The target is the bacterial large ribosomal subunit protein uL18: MSKSSDKKIRFERRRNRSRRQNRFHAERYRLVISRSLKNISAQIIDDLQGSTLVSASTLDKNLQNKLKKAASKINQSKLVGEALAAKAKVKDIEKVVFDRNGLPYHGRVKALADGARAGGLVF

The starting binder is a nanobody, numbered sequentially along its chain: QVQLQESGGGLEQAGDSLRLSCAASGLTDTTSRAGWFRQAPGKEREFVAYIGGDSGRTYYTNSVKGRFTISRDNAKNTVYLQMNSLKPEDTAVYYCARRPPGGRRDSESEYNYWGQGTQVTVSS

Co-folded model of the target and the binder:
Amino acid sequence: MSKSSDKKIRFERRRNRSRRQNRFHAERYRLVISRSLKNISAQIIDDLQGSTLVSASTLDKNLQNKLKKAASKINQSKLVGEALAAKAKVKDIEKVVFDRNGLPYHGRVKALADGARAGGLVF
Amino acid sequence: QVQLQESGGGLEQAGDSLRLSCAASGLTDTTSRAGWFRQAPGKEREFVAYIGGDSGRTYYTNSVKGRFTISRDNAKNTVYLQMNSLKPEDTAVYYCARRPPGGRRDSESEYNYWGQGTQVTVSS
Repeated sequence: MSKSSDKKIRFERRRNRSRRQNRFHAERYRLVISRSLKNISAQIIDDLQGSTLVSASTLDKNLQNKLKKAASKINQSKLVGEALAAKAKVKDIEKVVFDRNGLPYHGRVKALADGARAGGLVF
Repeated sequence: QVQLQESGGGLEQAGDSLRLSCAASGLTDTTSRAGWFRQAPGKEREFVAYIGGDSGRTYYTNSVKGRFTISRDNAKNTVYLQMNSLKPEDTAVYYCARRPPGGRRDSESEYNYWGQGTQVTVSS
């Protein structure tokens, strides 16, 4: 098995464990992060109803002016976190469980979490 | 200090309508969010409806969507549940409850203040 295949399998196992630990919380919705080379996004999910309640992304048209002014992908990730929190507030969502989706908690992921907290989410 | 009193319960026939009221006293800035729950004989208390704070957004359990409407009158500190197209399965004690901002809208543990309940009985 190649090194690339081993790395993919280990990442999928981490993602599966993260979902198992954070899904179906009795009292909180789940904030889950997705990251690619160029983009980062987050959703707040109701696992019991199987629906996404709010989402925010570096691809959101409404964020493009702010994202263009951001000095870095770290700052862009913080802006996405803040946008997510603003949308959550409109729906009276404050407390969530944070699902790293198998990603390490630093860099862009941490910045998004910091932005979400600055915008009022509690996790 | 926060006190809630449900009223408007009673005996109705299937297909009829009924409006429940929940008057509140002692509210704070963080207690404008409200919900209705119900408990049928021999069952656990279940979520029925939610109304948000400033947004006023509503959320319903699936079995009452399209038939029940939660609303409020801020001047009277009163929350209502309009119950249309009643079914025998709606027979229960109905409780109003108030809560701060938080997690899931349908989680009973997120509600800090509860009324004593009002009986609704729907005959076939």

All structures and binding outcomes here are computed, and none has been measured.

## Position 50

What does Y50R do in CDR2? Predicted affinity decreases sharply. The binder's Tyr50 hydrogen-bonds to target Asp92, but the mutant has no reliable modelled pose. Although arginine could pair with an acid, this site seems to need tyrosine's shape. The starting design remains the template, the best design so far.

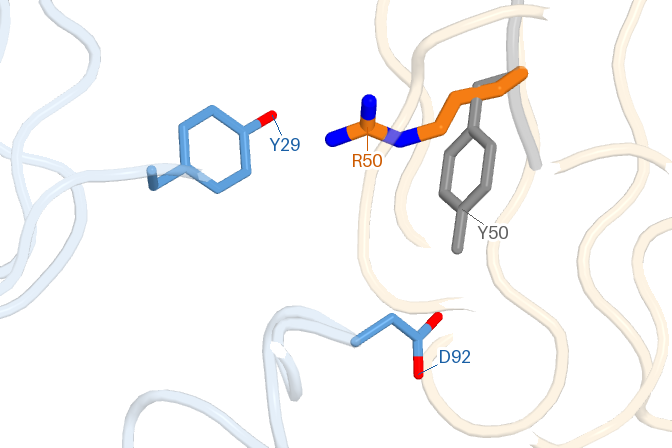
Y50R is overlaid on the template's pose by target Tyr29 and Asp92, with the old side chain gray, the new one orange and target residues blue. Throughout, dashed lines are the polar contacts of just the one model drawn; the description keeps to bonds found in a majority of the models.

## Proline in CDR3

How does R105P fare? It ranks lower and is dropped. The binder's Arg105 hydrogen-bonds to target Tyr29 through both backbone and side chain. Proline has neither a backbone NH nor a polar side chain, which may be why the model cannot place this mutant with confidence.

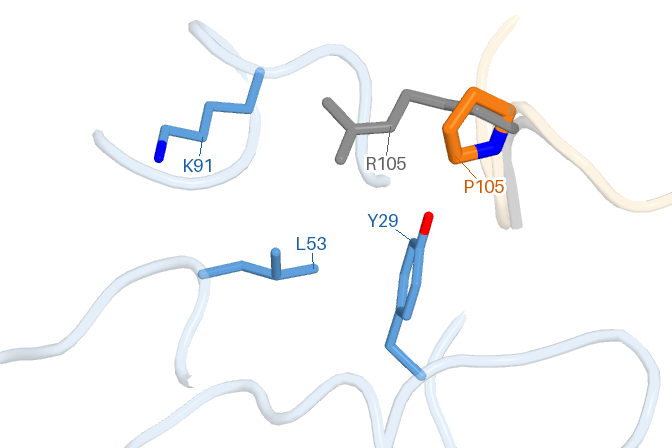
R105P is overlaid on the template's pose near target Tyr29, Leu53 and Lys91.

## Positions 50 and 102

What if Y50A in CDR2 accompanies G102R in CDR3? The pair is predicted to be strongly deleterious, and no dependable pose emerges. Alanine cannot make Tyr50's bond to target Asp92, while arginine adds bulk where the binder's Gly102 forms backbone hydrogen bonds with target Glu94 and Lys95. Either edit could be responsible.

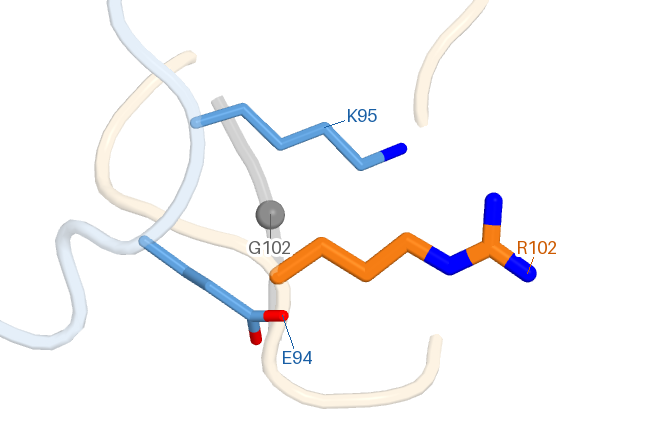
G102R is overlaid on the template's pose beside target Glu94 and Lys95.

## Positions 30 and 105

And T30S in CDR1 with R105H in CDR3? This mutant ranks higher and becomes the template. Binder residue 30 makes no lasting target contact in either form, while His105 keeps both bonds to target Tyr29. The binder's Pro101 now rests against target Asp92 and Glu94, Gly102 gains a backbone bond with Asp92, and Glu110 no longer sits near the similarly charged target Glu27. The compact histidine may let the loop settle, though neither edit is tested alone.

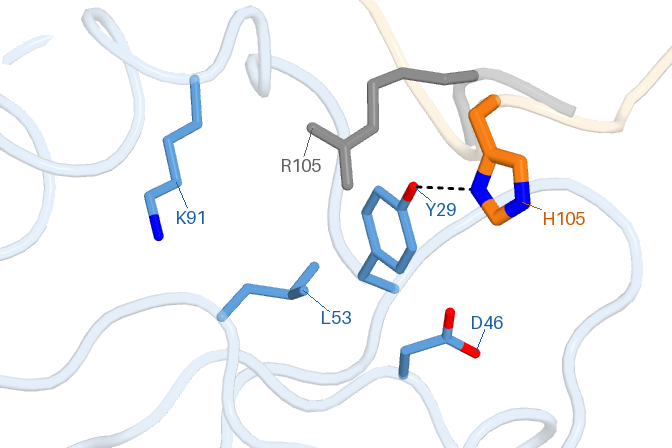
R105H is shown with target Tyr29, Asp46, Leu53 and Lys91.

## Position 101

How does CDR3 take P101F? By the model, the mutant is far less likely to bind. The binder's Pro101 lies against target Asp92 and Glu94, whereas phenylalanine contacts Lys95 and Val122. Some new bonds form, but binder Gly102 and Arg104 lose their backbone bonds with target Asp92 and Glu27, respectively. The large ring probably pulls the loop out of register.

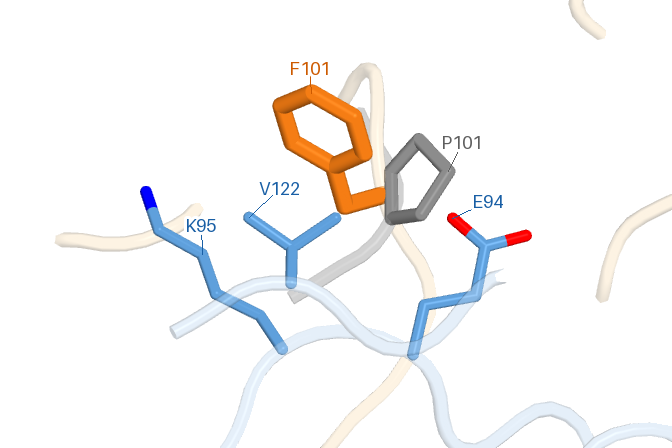
P101F is shown by target Glu94, Lys95 and Val122, with the old binder overlaid on the new pose.

## Position 107

What comes of S107Y in CDR3? The edit is predicted to be harmful. Tyrosine keeps serine's contact with target Glu27 and adds a hydrogen bond to it, but the binder's Ser109 loses its own bond to that glutamate. The new bond thus appears to be an exchange, which alone does not explain the drop.

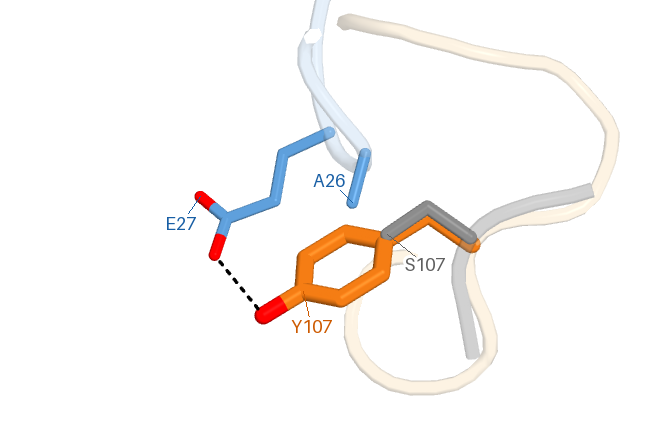
S107Y is shown beside target Ala26 and Glu27.

## Positions 33 and 104

What happens with R33H in CDR1 and R104Q in CDR3? The mutant ranks far lower, and its pose is uncertain. In the template, Arg33 forms a salt bridge with target Asp92. Arg104 forms another with target Asp46, lies along Glu27, Arg28, Tyr29 and Leu48, and shares a backbone bond with Glu27. Both replacements are shorter and largely uncharged, so both bridges are probably lost.

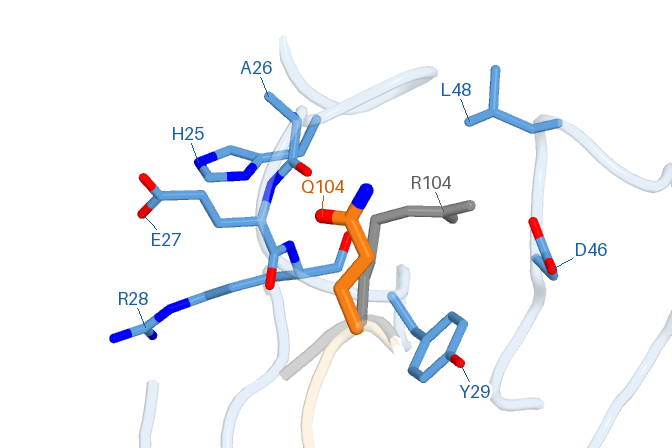
R104Q is overlaid on the template's pose among target residues including Glu27, Tyr29, Asp46 and Leu48.

## Neighbours in CDR3

What about G103L with R104V? Predicted affinity falls steeply, and the model finds no trustworthy pose. The binder's Gly103 only grazes target Glu27, Tyr29 and Lys95, but leucine could crowd that space. Valine offers neither Arg104's reach nor its charge for target Asp46. Their effects cannot be separated.

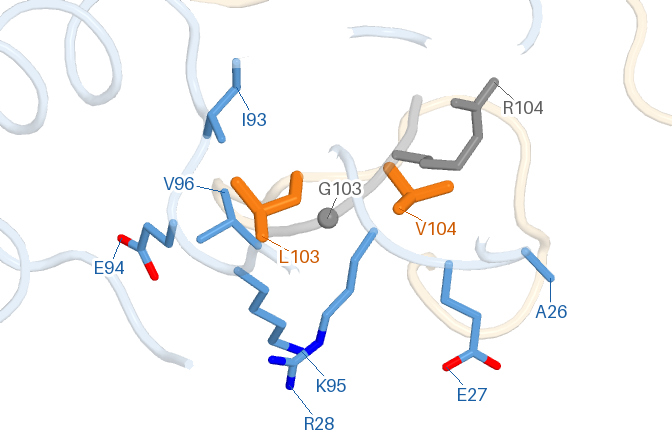
G103L and R104V are overlaid on the template's pose near target residues including Glu27, Arg28, Glu94 and Lys95.

## Leucine at 105

How does H105L compare in CDR3? It is predicted to be very harmful, leaving the pose unresolved. Leucine is close to histidine in size, but its side chain cannot hydrogen-bond to target Tyr29. Since arginine and histidine make that bond and proline and leucine cannot, this binder position seems to need a polar group.

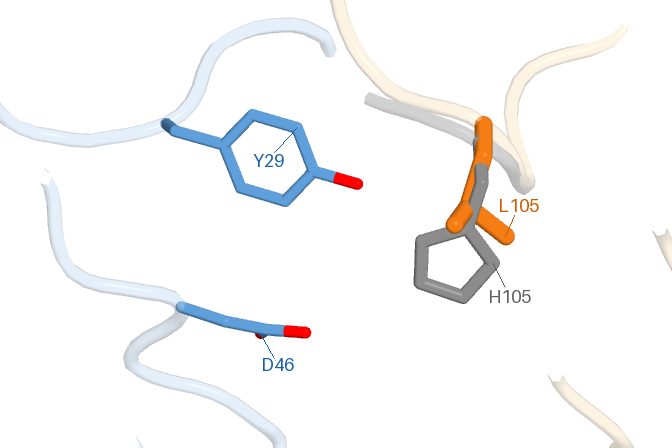
H105L is overlaid on the template's pose by target Tyr29 and Asp46.

## Positions 55 and 57

What do S55Y and R57N do in CDR2? Together they are predicted to be beneficial, and both enter the template. The binder's Ser55 only brushes target Val90 and Asp92, whereas tyrosine sits against Val90. Asn57 keeps Arg57's contact with target Lys91, removes a positive charge beside it, and hydrogen-bonds to its backbone. Better packing and less repulsion could both contribute.

CDR3 contacts also change. Binder His105 and Ser107 gain bonds to the backbone of target Asp92 and Ala26, respectively, while Pro101's contacts and Gly102's bond with Asp92 disappear.

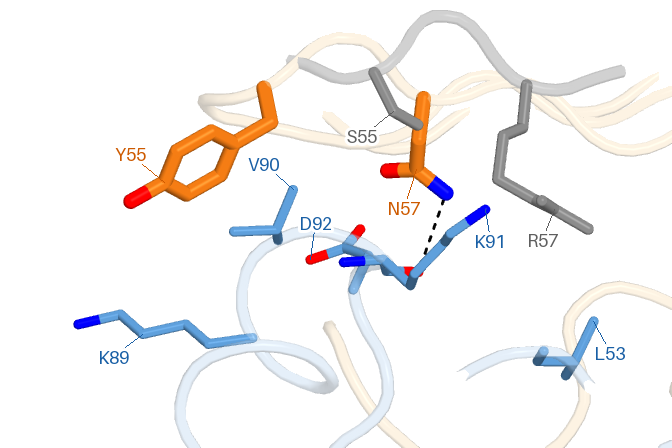
S55Y and R57N are shown with target Leu53, Lys89, Val90, Lys91 and Asp92.

## Positions 33 and 107

What follows from R33K in CDR1 and S107H in CDR3? The pair is predicted to be neutral, so the template stays. The binder's Lys33 preserves the salt bridge to target Asp92, suggesting that either positive side chain can serve. His107 touches target Ala26 and Glu27 but lacks serine's bond to the Ala26 backbone. Elsewhere, gains and losses seem to balance: binder Glu110 gains a bridge to target Lys95, for example, while Gly53 loses its bond to Asp92.

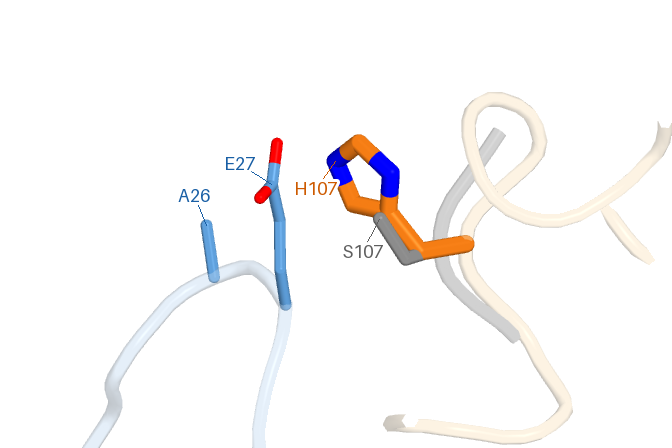
S107H is shown beside target Ala26 and Glu27.

## Positions 59 and 106

Where does Y59K in CDR2 with D106F in CDR3 rank? It ranks far below the template. The binder's Tyr59 hydrogen-bonds to target Asp46 and Gln49, while lysine holds no stable contact despite its charge. Phe106 leans on target Leu48, which Asp106 hardly reaches. Losing the tyrosine's bonds may outweigh that hydrophobic contact, though phenylalanine could carry its own cost.

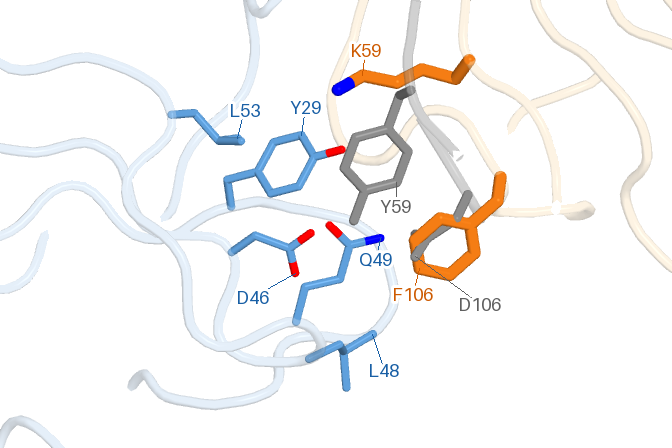
Y59K and D106F are shown with target Tyr29, Asp46, Leu48, Gln49 and Leu53.

## Positions 102 and 104

What is the effect of G102V with R104K in CDR3? The model finds binding much less likely and settles on no clear pose. Branched valine may disturb the binder's backbone pairing with target Glu94 and Lys95. Lysine keeps Arg104's charge but lacks its flat guanidinium group for target Asp46. With both changed, lysine's adequacy remains unknown.

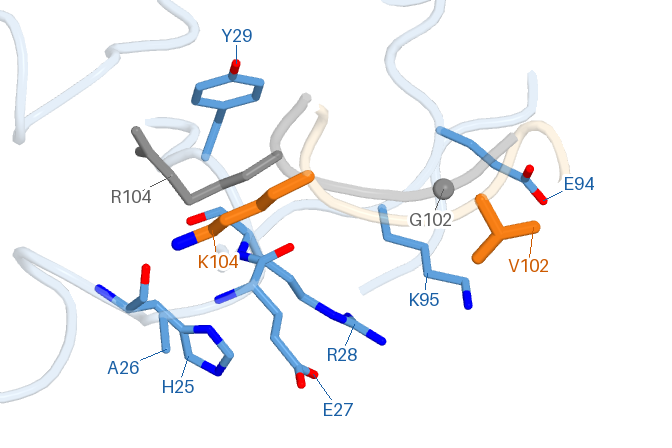
G102V and R104K are overlaid on the template's pose near target residues including Glu27, Tyr29, Glu94 and Lys95.

## Two glycines

How do G53R in CDR2 and G103P in CDR3 fare? They are predicted to be highly deleterious, with no convincing pose. The binder's Gly53 bonds through its backbone to target Asp92, a close approach that arginine might obstruct. Gly103 has only slight contact with the target, but proline would restrict the backbone between Gly102 and Arg104, which both engage it.

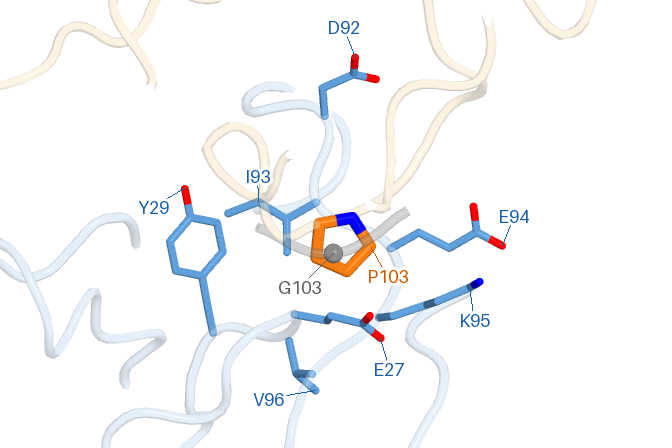
G103P is overlaid on the template's pose near target residues including Glu27, Tyr29, Glu94 and Lys95.

## Positions 55 and 104

What if Y55K in CDR2 joins R104S in CDR3? Predicted affinity decreases greatly, and the mutant cannot be placed reliably. Lysine brings charge to where the binder's Tyr55 meets hydrophobic target Val90. Serine is too small to reproduce Arg104's broad contact and cannot form its salt bridge with target Asp46. Both are plausible causes.

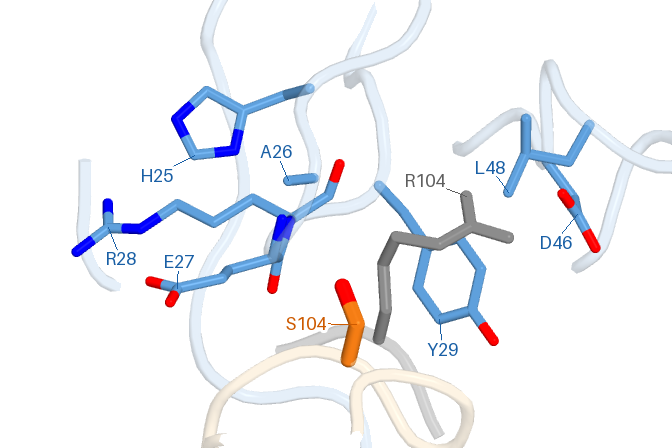
R104S is overlaid on the template's pose among target residues including Glu27, Tyr29, Asp46 and Leu48.

## Isoleucine at 55

What does Y55I do in CDR2? It is predicted to be helpful, giving a new template. Like tyrosine, isoleucine rests against target Val90, and its compact aliphatic shape may fit better. The binder's Pro101 regains contact with target Asp92 and Glu94, and Gly102 bonds with Asp92 again, while His105 and Ser107 lose their bonds to the Asp92 and Ala26 backbones. These exchanges do not clearly explain the gain.

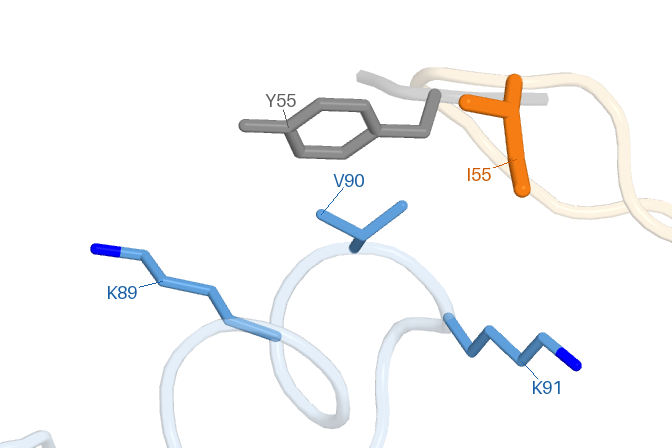
Y55I is shown with target Lys89, Val90 and Lys91.

## Positions 33 and 102

And R33K in CDR1 with G102Y in CDR3? This mutant ranks much lower and has no secure pose. The binder's Lys33 kept Arg33's bridge to target Asp92 in an earlier mutant, so tyrosine is the likelier cause. Its ring may not fit where Gly102 pairs with the backbone of target Asp92, Glu94 and Lys95.

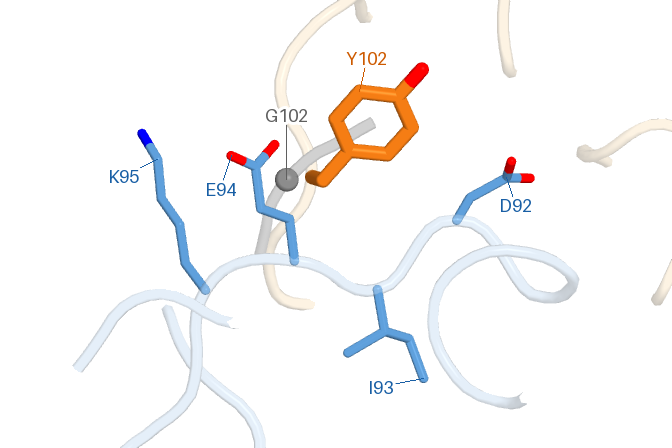
G102Y is overlaid on the template's pose by target Asp92, Ile93, Glu94 and Lys95.

## Positions 53 and 102

What results from G53L in CDR2 with G102T in CDR3? The pair is predicted to be severely harmful and is not kept. The binder's Leu53 loses glycine's bond to target Asp92, and Thr102 retains the backbone bond with Glu94 but not those with Asp92 and Lys95. Binder Asn57 also loses its packing against target Lys91. The added side chains probably hold the loops away from the target.

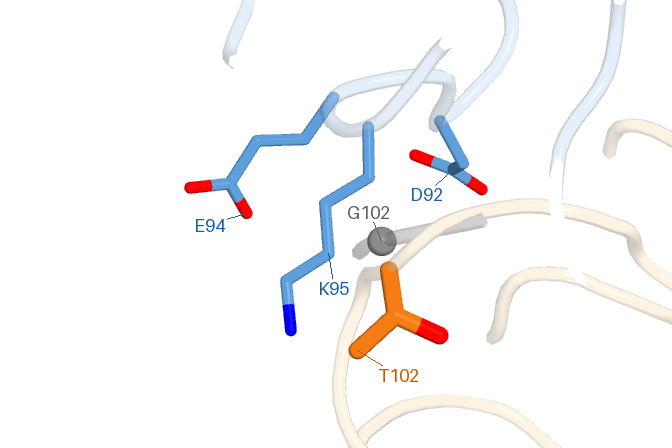
G102T is shown with target Asp92, Glu94 and Lys95.

## What the predictions favor

The best design carries T30S, S55I, R57N and R105H, ranks far above the start and has a confidently modelled interface: QVQLQESGGGLEQAGDSLRLSCAASGLTDSTSRAGWFRQAPGKEREFVAYIGGDIGNTYYTNSVKGRFTISRDNAKNTVYLQMNSLKPEDTAVYYCARRPPGGRHDSESEYNYWGQGTQVTVSS

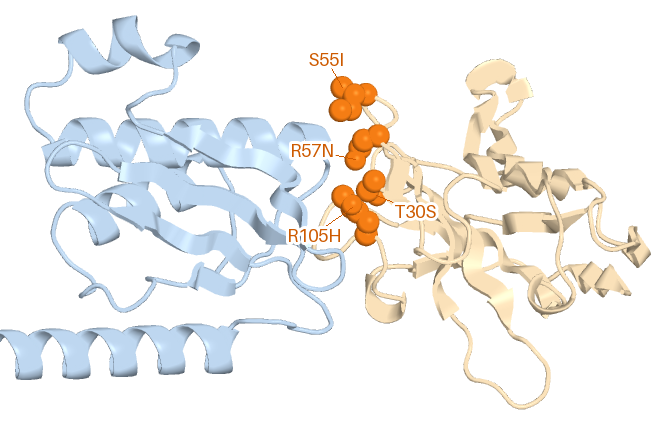
The final complex shows the target in pale blue, the binder in pale orange and side chains that differ from the start as orange spheres.

The predictions favor a binder that surrounds target Asp92 with a positive side chain at 33, tyrosine at 50 and the backbone of Gly53. In CDR2, they favor a compact hydrophobic residue at 55 against target Val90, neutral Asn57 beside Lys91, and Tyr59 against Asp46 and Gln49.

In CDR3, they favor keeping Pro101, Gly102 and Gly103, so that the binder's backbone can pair with target Asp92, Glu94 and Lys95. Binder Arg104 supplies length and charge for target Asp46 and the surface around Tyr29, and position 105 needs a side chain that hydrogen-bonds to Tyr29, with histidine in the best design. Binder Ser109 and Glu110 add polar contacts with target Glu27 and Lys95, respectively.

The model disfavors arginine at binder position 50, phenylalanine at 101, proline or leucine at 105, and tyrosine at 107. Replacing Gly53, Tyr59, Gly102, Gly103 or Arg104 also looks best avoided, although that evidence comes entirely from paired edits.